The starting design is an antibody Fv directed at 8-oxo-dGTP diphosphatase from Gammaproteobacteria. Every structure and binding effect described here is computed, not measured.

Target sequence: MTLKRFNVVAGILRDSDGRILITERMGDSPFAGLWEFPGGKIADGESAEAALRRELSEEIGIRASGVQHFHHLEHRYEDRHIVLDFFLVRRWSGEPSGLEGQRLQWLQPLDIDDQLLLPADGPVLARLRIAGEFIENNQ

Starting design: VH: QVQLVQSGAEVKKPGASVKVSCKAFGYTSTNYVIHWVRQAPGQGLEWVGWIFLGEGWTRYAQKFQGRVTMTRDTSISTAYMELSRLRSDDTAVYYCARRPFFDSNYFDSWGQGTMVTVSS VL: DIQMTQSPSSVSASVGDRVTIACQASQYIYSFLNWYQQRPGKAPQLLIYKVSTLHSGVPSRFSGSGSGTDFTLTINSLQPEDFATYYCQQLYAMRATFGGGTKLEIK

The predicted pose of the binder on its target:
Amino acid sequence: MTLKRFNVVAGILRDSDGRILITERMGDSPFAGLWEFPGGKIADGESAEAALRRELSEEIGIRASGVQHFHHLEHRYEDRHIVLDFFLVRRWSGEPSGLEGQRLQWLQPLDIDDQLLLPADGPVLARLRIAGEFIENNQ
Amino acid sequence: QVQLVQSGAEVKKPGASVKVSCKAFGYTSTNYVIHWVRQAPGQGLEWVGWIFLGEGWTRYAQKFQGRVTMTRDTSISTAYMELSRLRSDDTAVYYCARRPFFDSNYFDSWGQGTMVTVSS
Amino acid sequence: DIQMTQSPSSVSASVGDRVTIACQASQYIYSFLNWYQQRPGKAPQLLIYKVSTLHSGVPSRFSGSGSGTDFTLTINSLQPEDFATYYCQQLYAMRATFGGGTKLEIK
């Protein structure tokens, strides 16, 4: 039997000071208490960009506009296969807040504690630490 | 059934380093995590850290940060823990324990333990 | 770090007795609570995971309960082979902390 496959999208928001938004993983899930980039699963019949817009609106209350694919990851866990695509969010409207009760942090990439972040996201963080490929937050 | 077999006992002087190995038998995947847990004579269990065999990701308890390094060799299904700048209070049995998948939350198998004695 | 307070530190009981061991976490840990048994001179062994799920081969006289911050291990009808030290362990955010242990002595 083939493991269940989940296609997941995540958004990378960078403020005008160069800080990256990370969010606390909540709930009774295996990764609870670790920090991650905001996002979620792509629903059946939903494009990656539509899923990203929907998830960012639901979780942090922003309306994303202009996204650019940044990084692709795949990981196998006990009962599932996760395919993860990270997008630079080049522009958005609204002020990010934890609409699901999750905590938010805006941190410089070099100030993010690797031990708090989902380990799978390490390559994304490493790339952010050396890349200047972000869109300024817009009004 | 998975079996974890550890390297033999070590006697070290203060200031030295020790490297303990933990080889997994009966498991064909590298999609598992090895935790290291120590137990000083007559004392309880103390977590040291973990390494994910697949990607080599590590996490260390704060107490050991800067003194411990965990590595692995996936070709022989072996994890290693190296503890440097040893002190007499590092004397303990060091166990490896398996978390069967990266997203599991329990240790389903333990090695037999490796006694590390640090004395002058 | 999450502190795990385990009580009692030791208990003396007879074969056939019911024994209860308590474990308290310093913060909410959801269901990330496991129990291990360590017989003298041996490595620990998994007894119960995810609060109440018995590991394969564990006798039904063992049970776990609780939620959030307060957890309990119960041994019904204590047997001679149950002489051991018991540890609770949390694994929230993939960082482990053990309780101080409860030594069970058989009279």

H: and L: mark the antibody's heavy and light chains, and unprefixed residues belong to the target. Numbering runs sequentially along each chain.

The light chain lies along the target stretch from Gly27 to Leu34. H:Trp50 and H:Trp57 cover Pro119, while H:Arg59 hydrogen-bonds to the backbone of Asp114, Gln115 and Leu117. In CDR-H3, H:Phe102 sits among Phe31, Tyr77 and Pro119, and H:Asp103 forms a salt bridge with Arg80. Each trial modifies the parent sequence, meaning the best design so far.

Trial 1 changes L:tyrosine 30 to arginine, replacing a CDR-L1 ring that rests on Gly27 and Asp28. Predicted affinity falls sharply. The complex cannot be modelled reliably, so no contacts explain the loss.

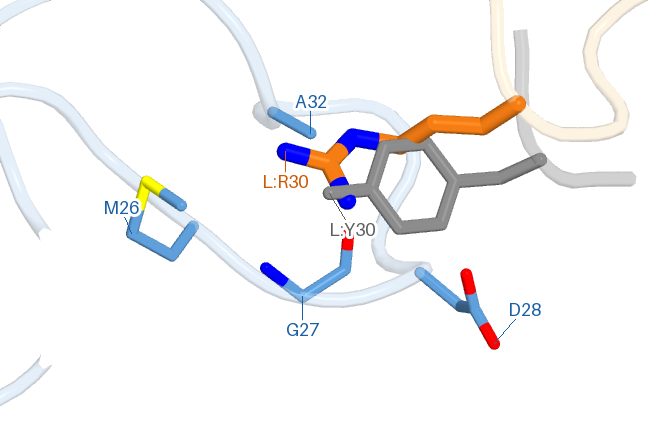
L:tyrosine 30 (gray) to arginine (orange), with target residues Met26, Gly27, Asp28 and Ala32 in blue. Here and below, any dashes link polar atoms that lie close in one sampled model; the discussion ignores those that don't recur across predictions.

Trial 2 changes H:phenylalanine 102 to histidine, where the original ring touches Phe31, Tyr77 and Pro119. The substitution is predicted to weaken binding. The antibody shifts, and the histidine only grazes Asp28. A smaller, more polar ring probably suits this hydrophobic patch poorly.

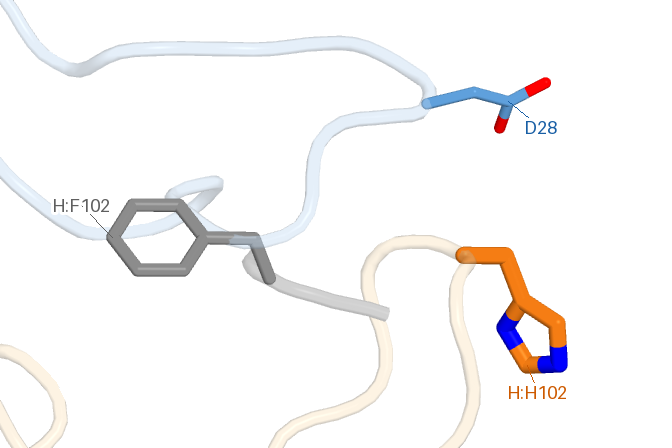
H:phenylalanine 102 to histidine near Asp28, with the parent overlaid on the new pose.

Trial 3 combines H:glutamate 55 to aspartate with L:tyrosine 30 to arginine. The glutamate, in CDR-H2, scarcely reaches His75, and the tyrosine contacts Gly27 and Asp28. The modelled interface deteriorates badly. H:Asp55 hydrogen-bonds to His75 and L:Arg30 forms a salt bridge with Glu24, but H:Asp103 loses its bond to the Glu78 backbone. These contacts do not readily explain so large a decline.

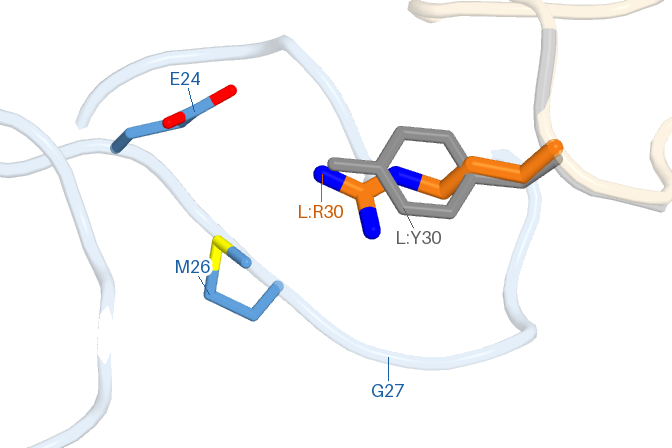
L:tyrosine 30 to arginine near Glu24, Met26 and Gly27, with the parent overlaid on the new pose.

Trial 4 changes L:phenylalanine 32 to leucine and L:tyrosine 92 to leucine. The first ring lies against Asp28 and Ala32, the second, in CDR-L3, against Ala32 and Gly33. Predicted affinity rises, and both substitutions enter the parent sequence. L:Leu92 keeps the tyrosine's contacts, L:Leu32 just brushes Ser29 and Ala32, and L:Tyr30 now reaches Met26 and Ala32. Smaller side chains may let the light chain settle against this loop, though neither substitution can be credited alone.

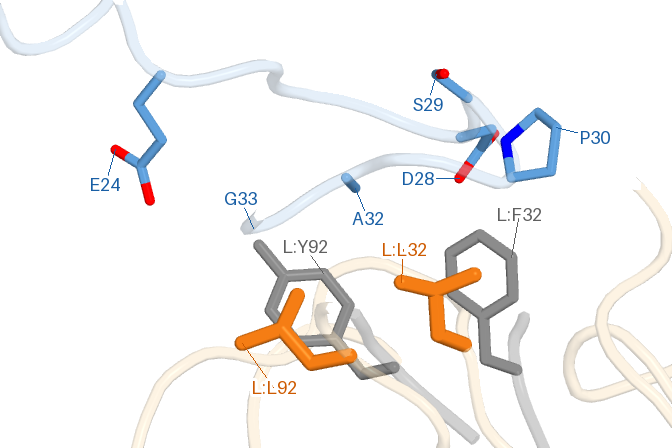
L:phenylalanine 32 to leucine and L:tyrosine 92 to leucine beside Asp28, Ser29, Ala32 and Gly33.

Trial 5 pairs H:phenylalanine 102 to tyrosine with L:serine 31 to glycine. The phenylalanine contacts Phe31, Tyr77 and Pro119, and the serine hydrogen-bonds to Asp28. The pair is predicted to be harmful. H:Tyr102 retains only Phe31, and the glycine makes no lasting contact. Either an awkward hydroxyl or the missing hydrogen bond could be responsible.

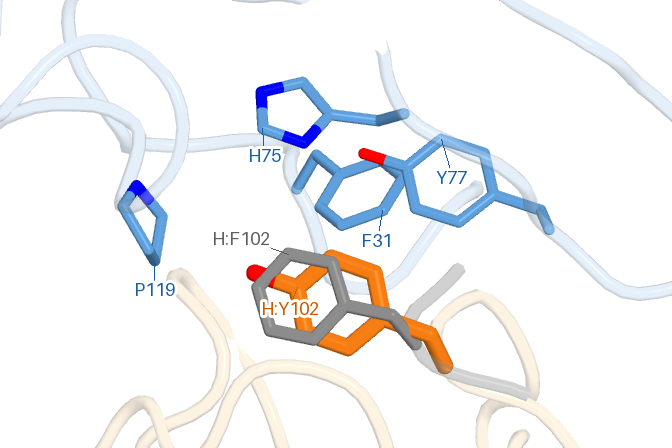
H:phenylalanine 102 to tyrosine among Phe31, His75, Tyr77 and Pro119.

Trial 6 changes H:tryptophan 57 to glutamine, L:tyrosine 30 to tryptophan and L:methionine 94 to phenylalanine. In the parent sequence, H:Trp57 covers His75, Pro119 and Ala120; L:Tyr30 touches Met26, Gly27 and Ala32; and L:Met94 meets Phe31 and Leu34. Predicted affinity is lower. L:Phe94 adds contact with Pro30 and L:Trp30 rests on Gly27 and Asp28, but H:Gln57 keeps only Pro119. Losing the broad ring of H:Trp57 may outweigh any gain.

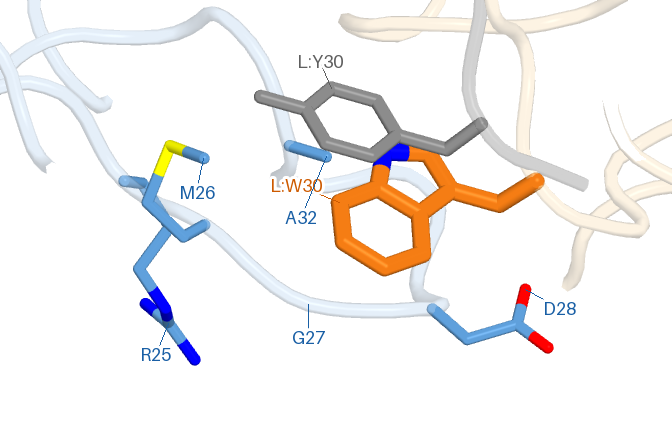
L:tyrosine 30 to tryptophan beside Met26, Gly27, Asp28 and Ala32.

Trial 7 changes H:aspartate 103 to glutamate, H:serine 104 to glycine and L:tyrosine 30 to arginine. The aspartate touches Pro30, Phe31 and Tyr77 and bonds to Arg80 and the Glu78 backbone, close to the negative charges of Glu78 and Asp79. The serine has no stable partner, and the tyrosine meets Met26, Gly27 and Ala32. The modelled interface improves, and all three substitutions are carried forward.

L:Arg30 forms a salt bridge with Glu24, hydrogen-bonds to the backbone of Arg25 and Gly27, and lies along Met26. H:Glu103 keeps the Arg80 bridge, H:Gly104 grazes Pro30, and H:Thr30 and H:Asn31 gain hydrogen bonds to Glu78 and Asp79. Reduced charge repulsion may contribute. Since the same arginine appeared in two large predicted losses, its value probably depends on its surroundings, perhaps the new leucines or the altered CDR-H3.

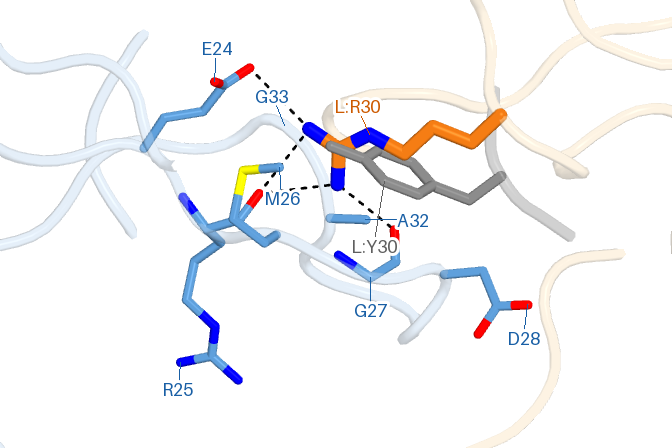
L:tyrosine 30 to arginine with Glu24, Arg25, Met26 and Gly27.

Trial 8 changes H:glutamate 55 to aspartate alone. The glutamate now hydrogen-bonds to His75 and leans on both His75 and Tyr77. The substitution is predicted to strengthen binding and joins the parent sequence. Aspartate hydrogen-bonds to both residues, suggesting that its shorter side chain positions the carboxylate better. Trial 3 revealed no such benefit, so a substitution from a rejected combination can merit retesting.

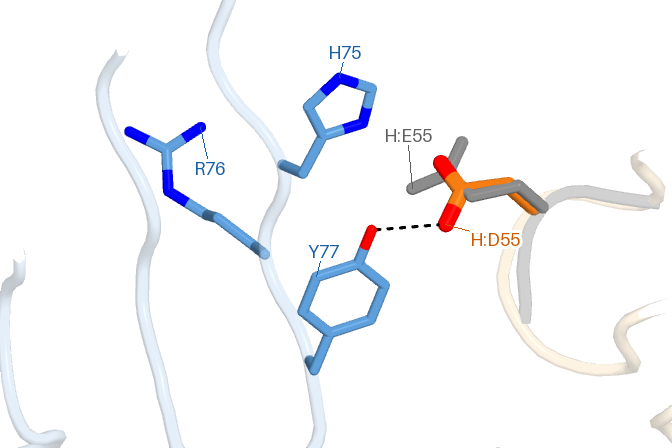
H:glutamate 55 to aspartate beside His75 and Tyr77.

Trial 9 changes H:threonine 30 to phenylalanine, H:aspartate 55 to alanine and L:lysine 50 to glutamate. The threonine, in CDR-H1, hydrogen-bonds to Glu78, the aspartate bonds to His75 and Tyr77, and the lysine skims Asp28. Predicted affinity falls steeply, and no dependable pose emerges. Plausible causes are the removal of hydrogen-bonding side chains and a new negative charge near Asp28.

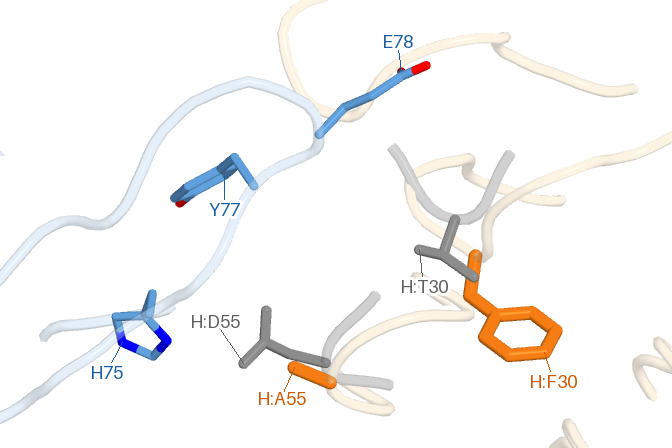
H:threonine 30 to phenylalanine and H:aspartate 55 to alanine, with His75, Tyr77 and Glu78.

Trial 10 combines H:asparagine 31 to aspartate with H:phenylalanine 102 to arginine. The asparagine hydrogen-bonds to Asp79, while the phenylalanine now nestles among Phe31, Tyr77, Arg80 and Ile82. Together they are predicted to be very harmful substitutions. H:Asp31 sits near Glu78 and Asp79, H:Arg102 approaches Arg80, and H:Asp55 loses Tyr77. Repulsion at both sites probably compounds the loss of hydrophobic contact.

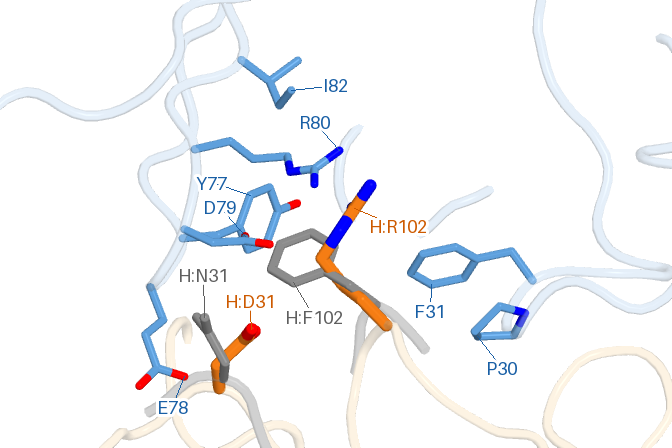
H:asparagine 31 to aspartate and H:phenylalanine 102 to arginine near Phe31, Glu78, Asp79 and Arg80.

Trial 11 changes H:arginine 99 to histidine, at a CDR-H3 position only lightly touching Pro30. Predicted affinity is much lower. The histidine finds no consistent partner, several aromatic residues gain contacts with Pro30 or Phe31, and L:Met94 loses Leu34. The contacts leave the size of this effect unexplained.

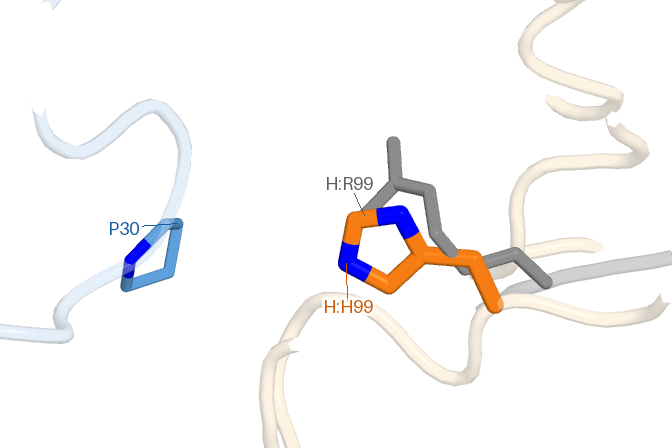
H:arginine 99 to histidine near Pro30.

Trial 12 changes H:phenylalanine 102 to tyrosine by itself, amid Phe31, Tyr77, Arg80 and Ile82. The modelled interface deteriorates markedly. Tyrosine keeps the other neighbors but loses Phe31. As with histidine and arginine, the likely lesson is that this site accommodates polar groups poorly, even a single added hydroxyl.

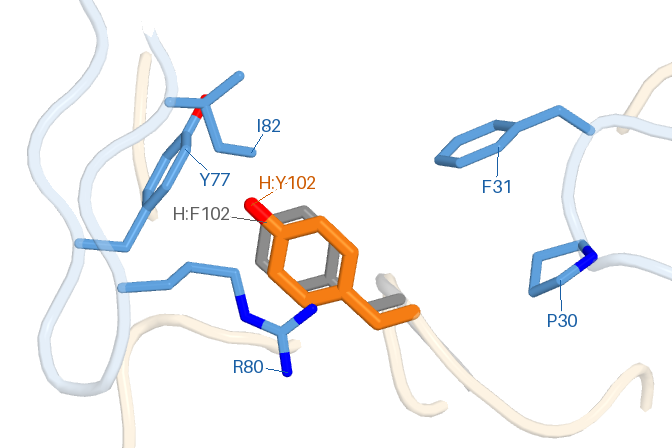
H:phenylalanine 102 to tyrosine among Phe31, Tyr77, Arg80 and Ile82.

Trial 13 changes H:tryptophan 57 to alanine, at the CDR-H2 position spanning His75, Pro119 and Ala120. This is predicted to weaken binding greatly. Alanine holds no contact, H:Asp55 loses its hydrogen bonds, and the H:Thr30 backbone releases Glu78. The large ring seems both to supply contact surface and to keep nearby polar groups aligned.

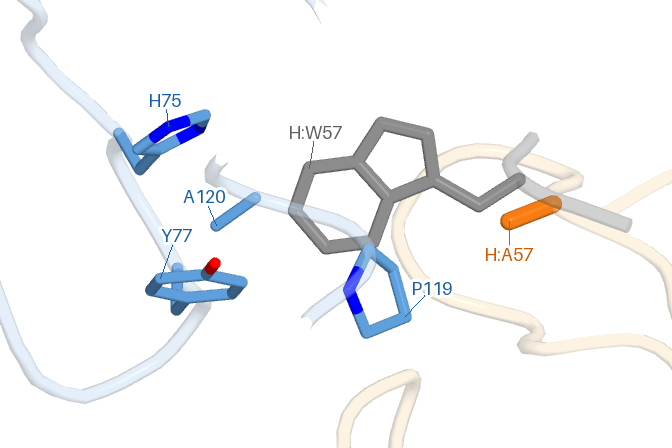
H:tryptophan 57 to alanine with His75, Tyr77, Pro119 and Ala120.

Trial 14 changes H:glycine 54 to alanine and H:arginine 99 to threonine. The glycine has no regular target contact, and the arginine brushes Pro30. The pair is predicted to be harmless but brings no clear gain, so the parent sequence stays. H:Ala54 touches Tyr77 and H:Asn105 meets Pro30, while H:Thr99 has no lasting partner and H:Asp55 loses its His75 bond. Gains and losses may cancel, and H:Arg99 appears replaceable in this setting.

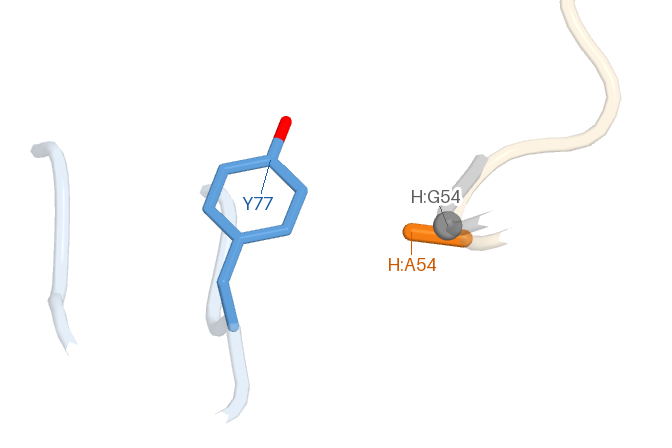
H:glycine 54 to alanine beside Tyr77.

The best design is the one from trial 8, with predicted affinity far higher than at the start and a confidently modelled interface. It carries H:Asp55, H:Glu103, H:Gly104, L:Arg30, L:Leu32 and L:Leu92.

Final design: VH: QVQLVQSGAEVKKPGASVKVSCKAFGYTSTNYVIHWVRQAPGQGLEWVGWIFLGDGWTRYAQKFQGRVTMTRDTSISTAYMELSRLRSDDTAVYYCARRPFFEGNYFDSWGQGTMVTVSS VL: DIQMTQSPSSVSASVGDRVTIACQASQYIRSLLNWYQQRPGKAPQLLIYKVSTLHSGVPSRFSGSGSGTDFTLTINSLQPEDFATYYCQQLLAMRATFGGGTKLEIK

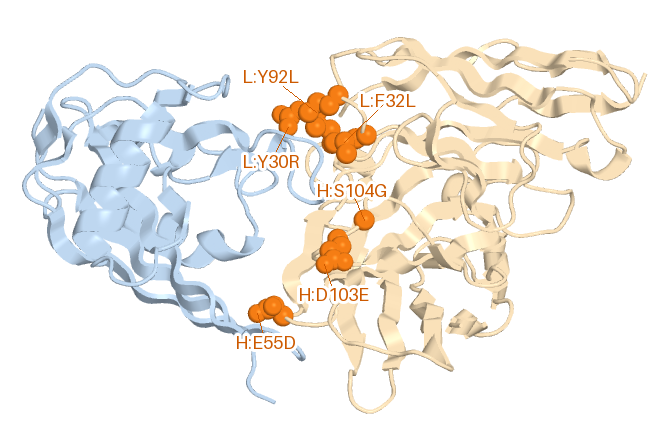
The final complex, with the target pale blue, the antibody pale orange and the substituted side chains as orange spheres.

The predictions favor two aromatic anchors: phenylalanine at H:102, against Phe31, Tyr77, Arg80 and Ile82, and tryptophan at H:57, over His75, Pro119 and Ala120. Around them they favor hydrogen-bonding partners, with a short acid at H:55 for His75 and Tyr77, neutral polar residues at H:30 and H:31 for Glu78 and Asp79, and H:Arg59, never varied, for the backbone around Gln115. On the light chain, L:Leu92, L:Ala93 and L:Met94 give nonpolar cover to Phe31 through Leu34. Salt bridges from L:Arg30 to Glu24 and H:Glu103 to Arg80 complete the interface, although that arginine is favored only alongside both leucines and the revised CDR-H3. The models argue against polar groups at H:102, smaller residues at H:57, histidine at H:99, and added negative charge beside Glu78 and Asp79.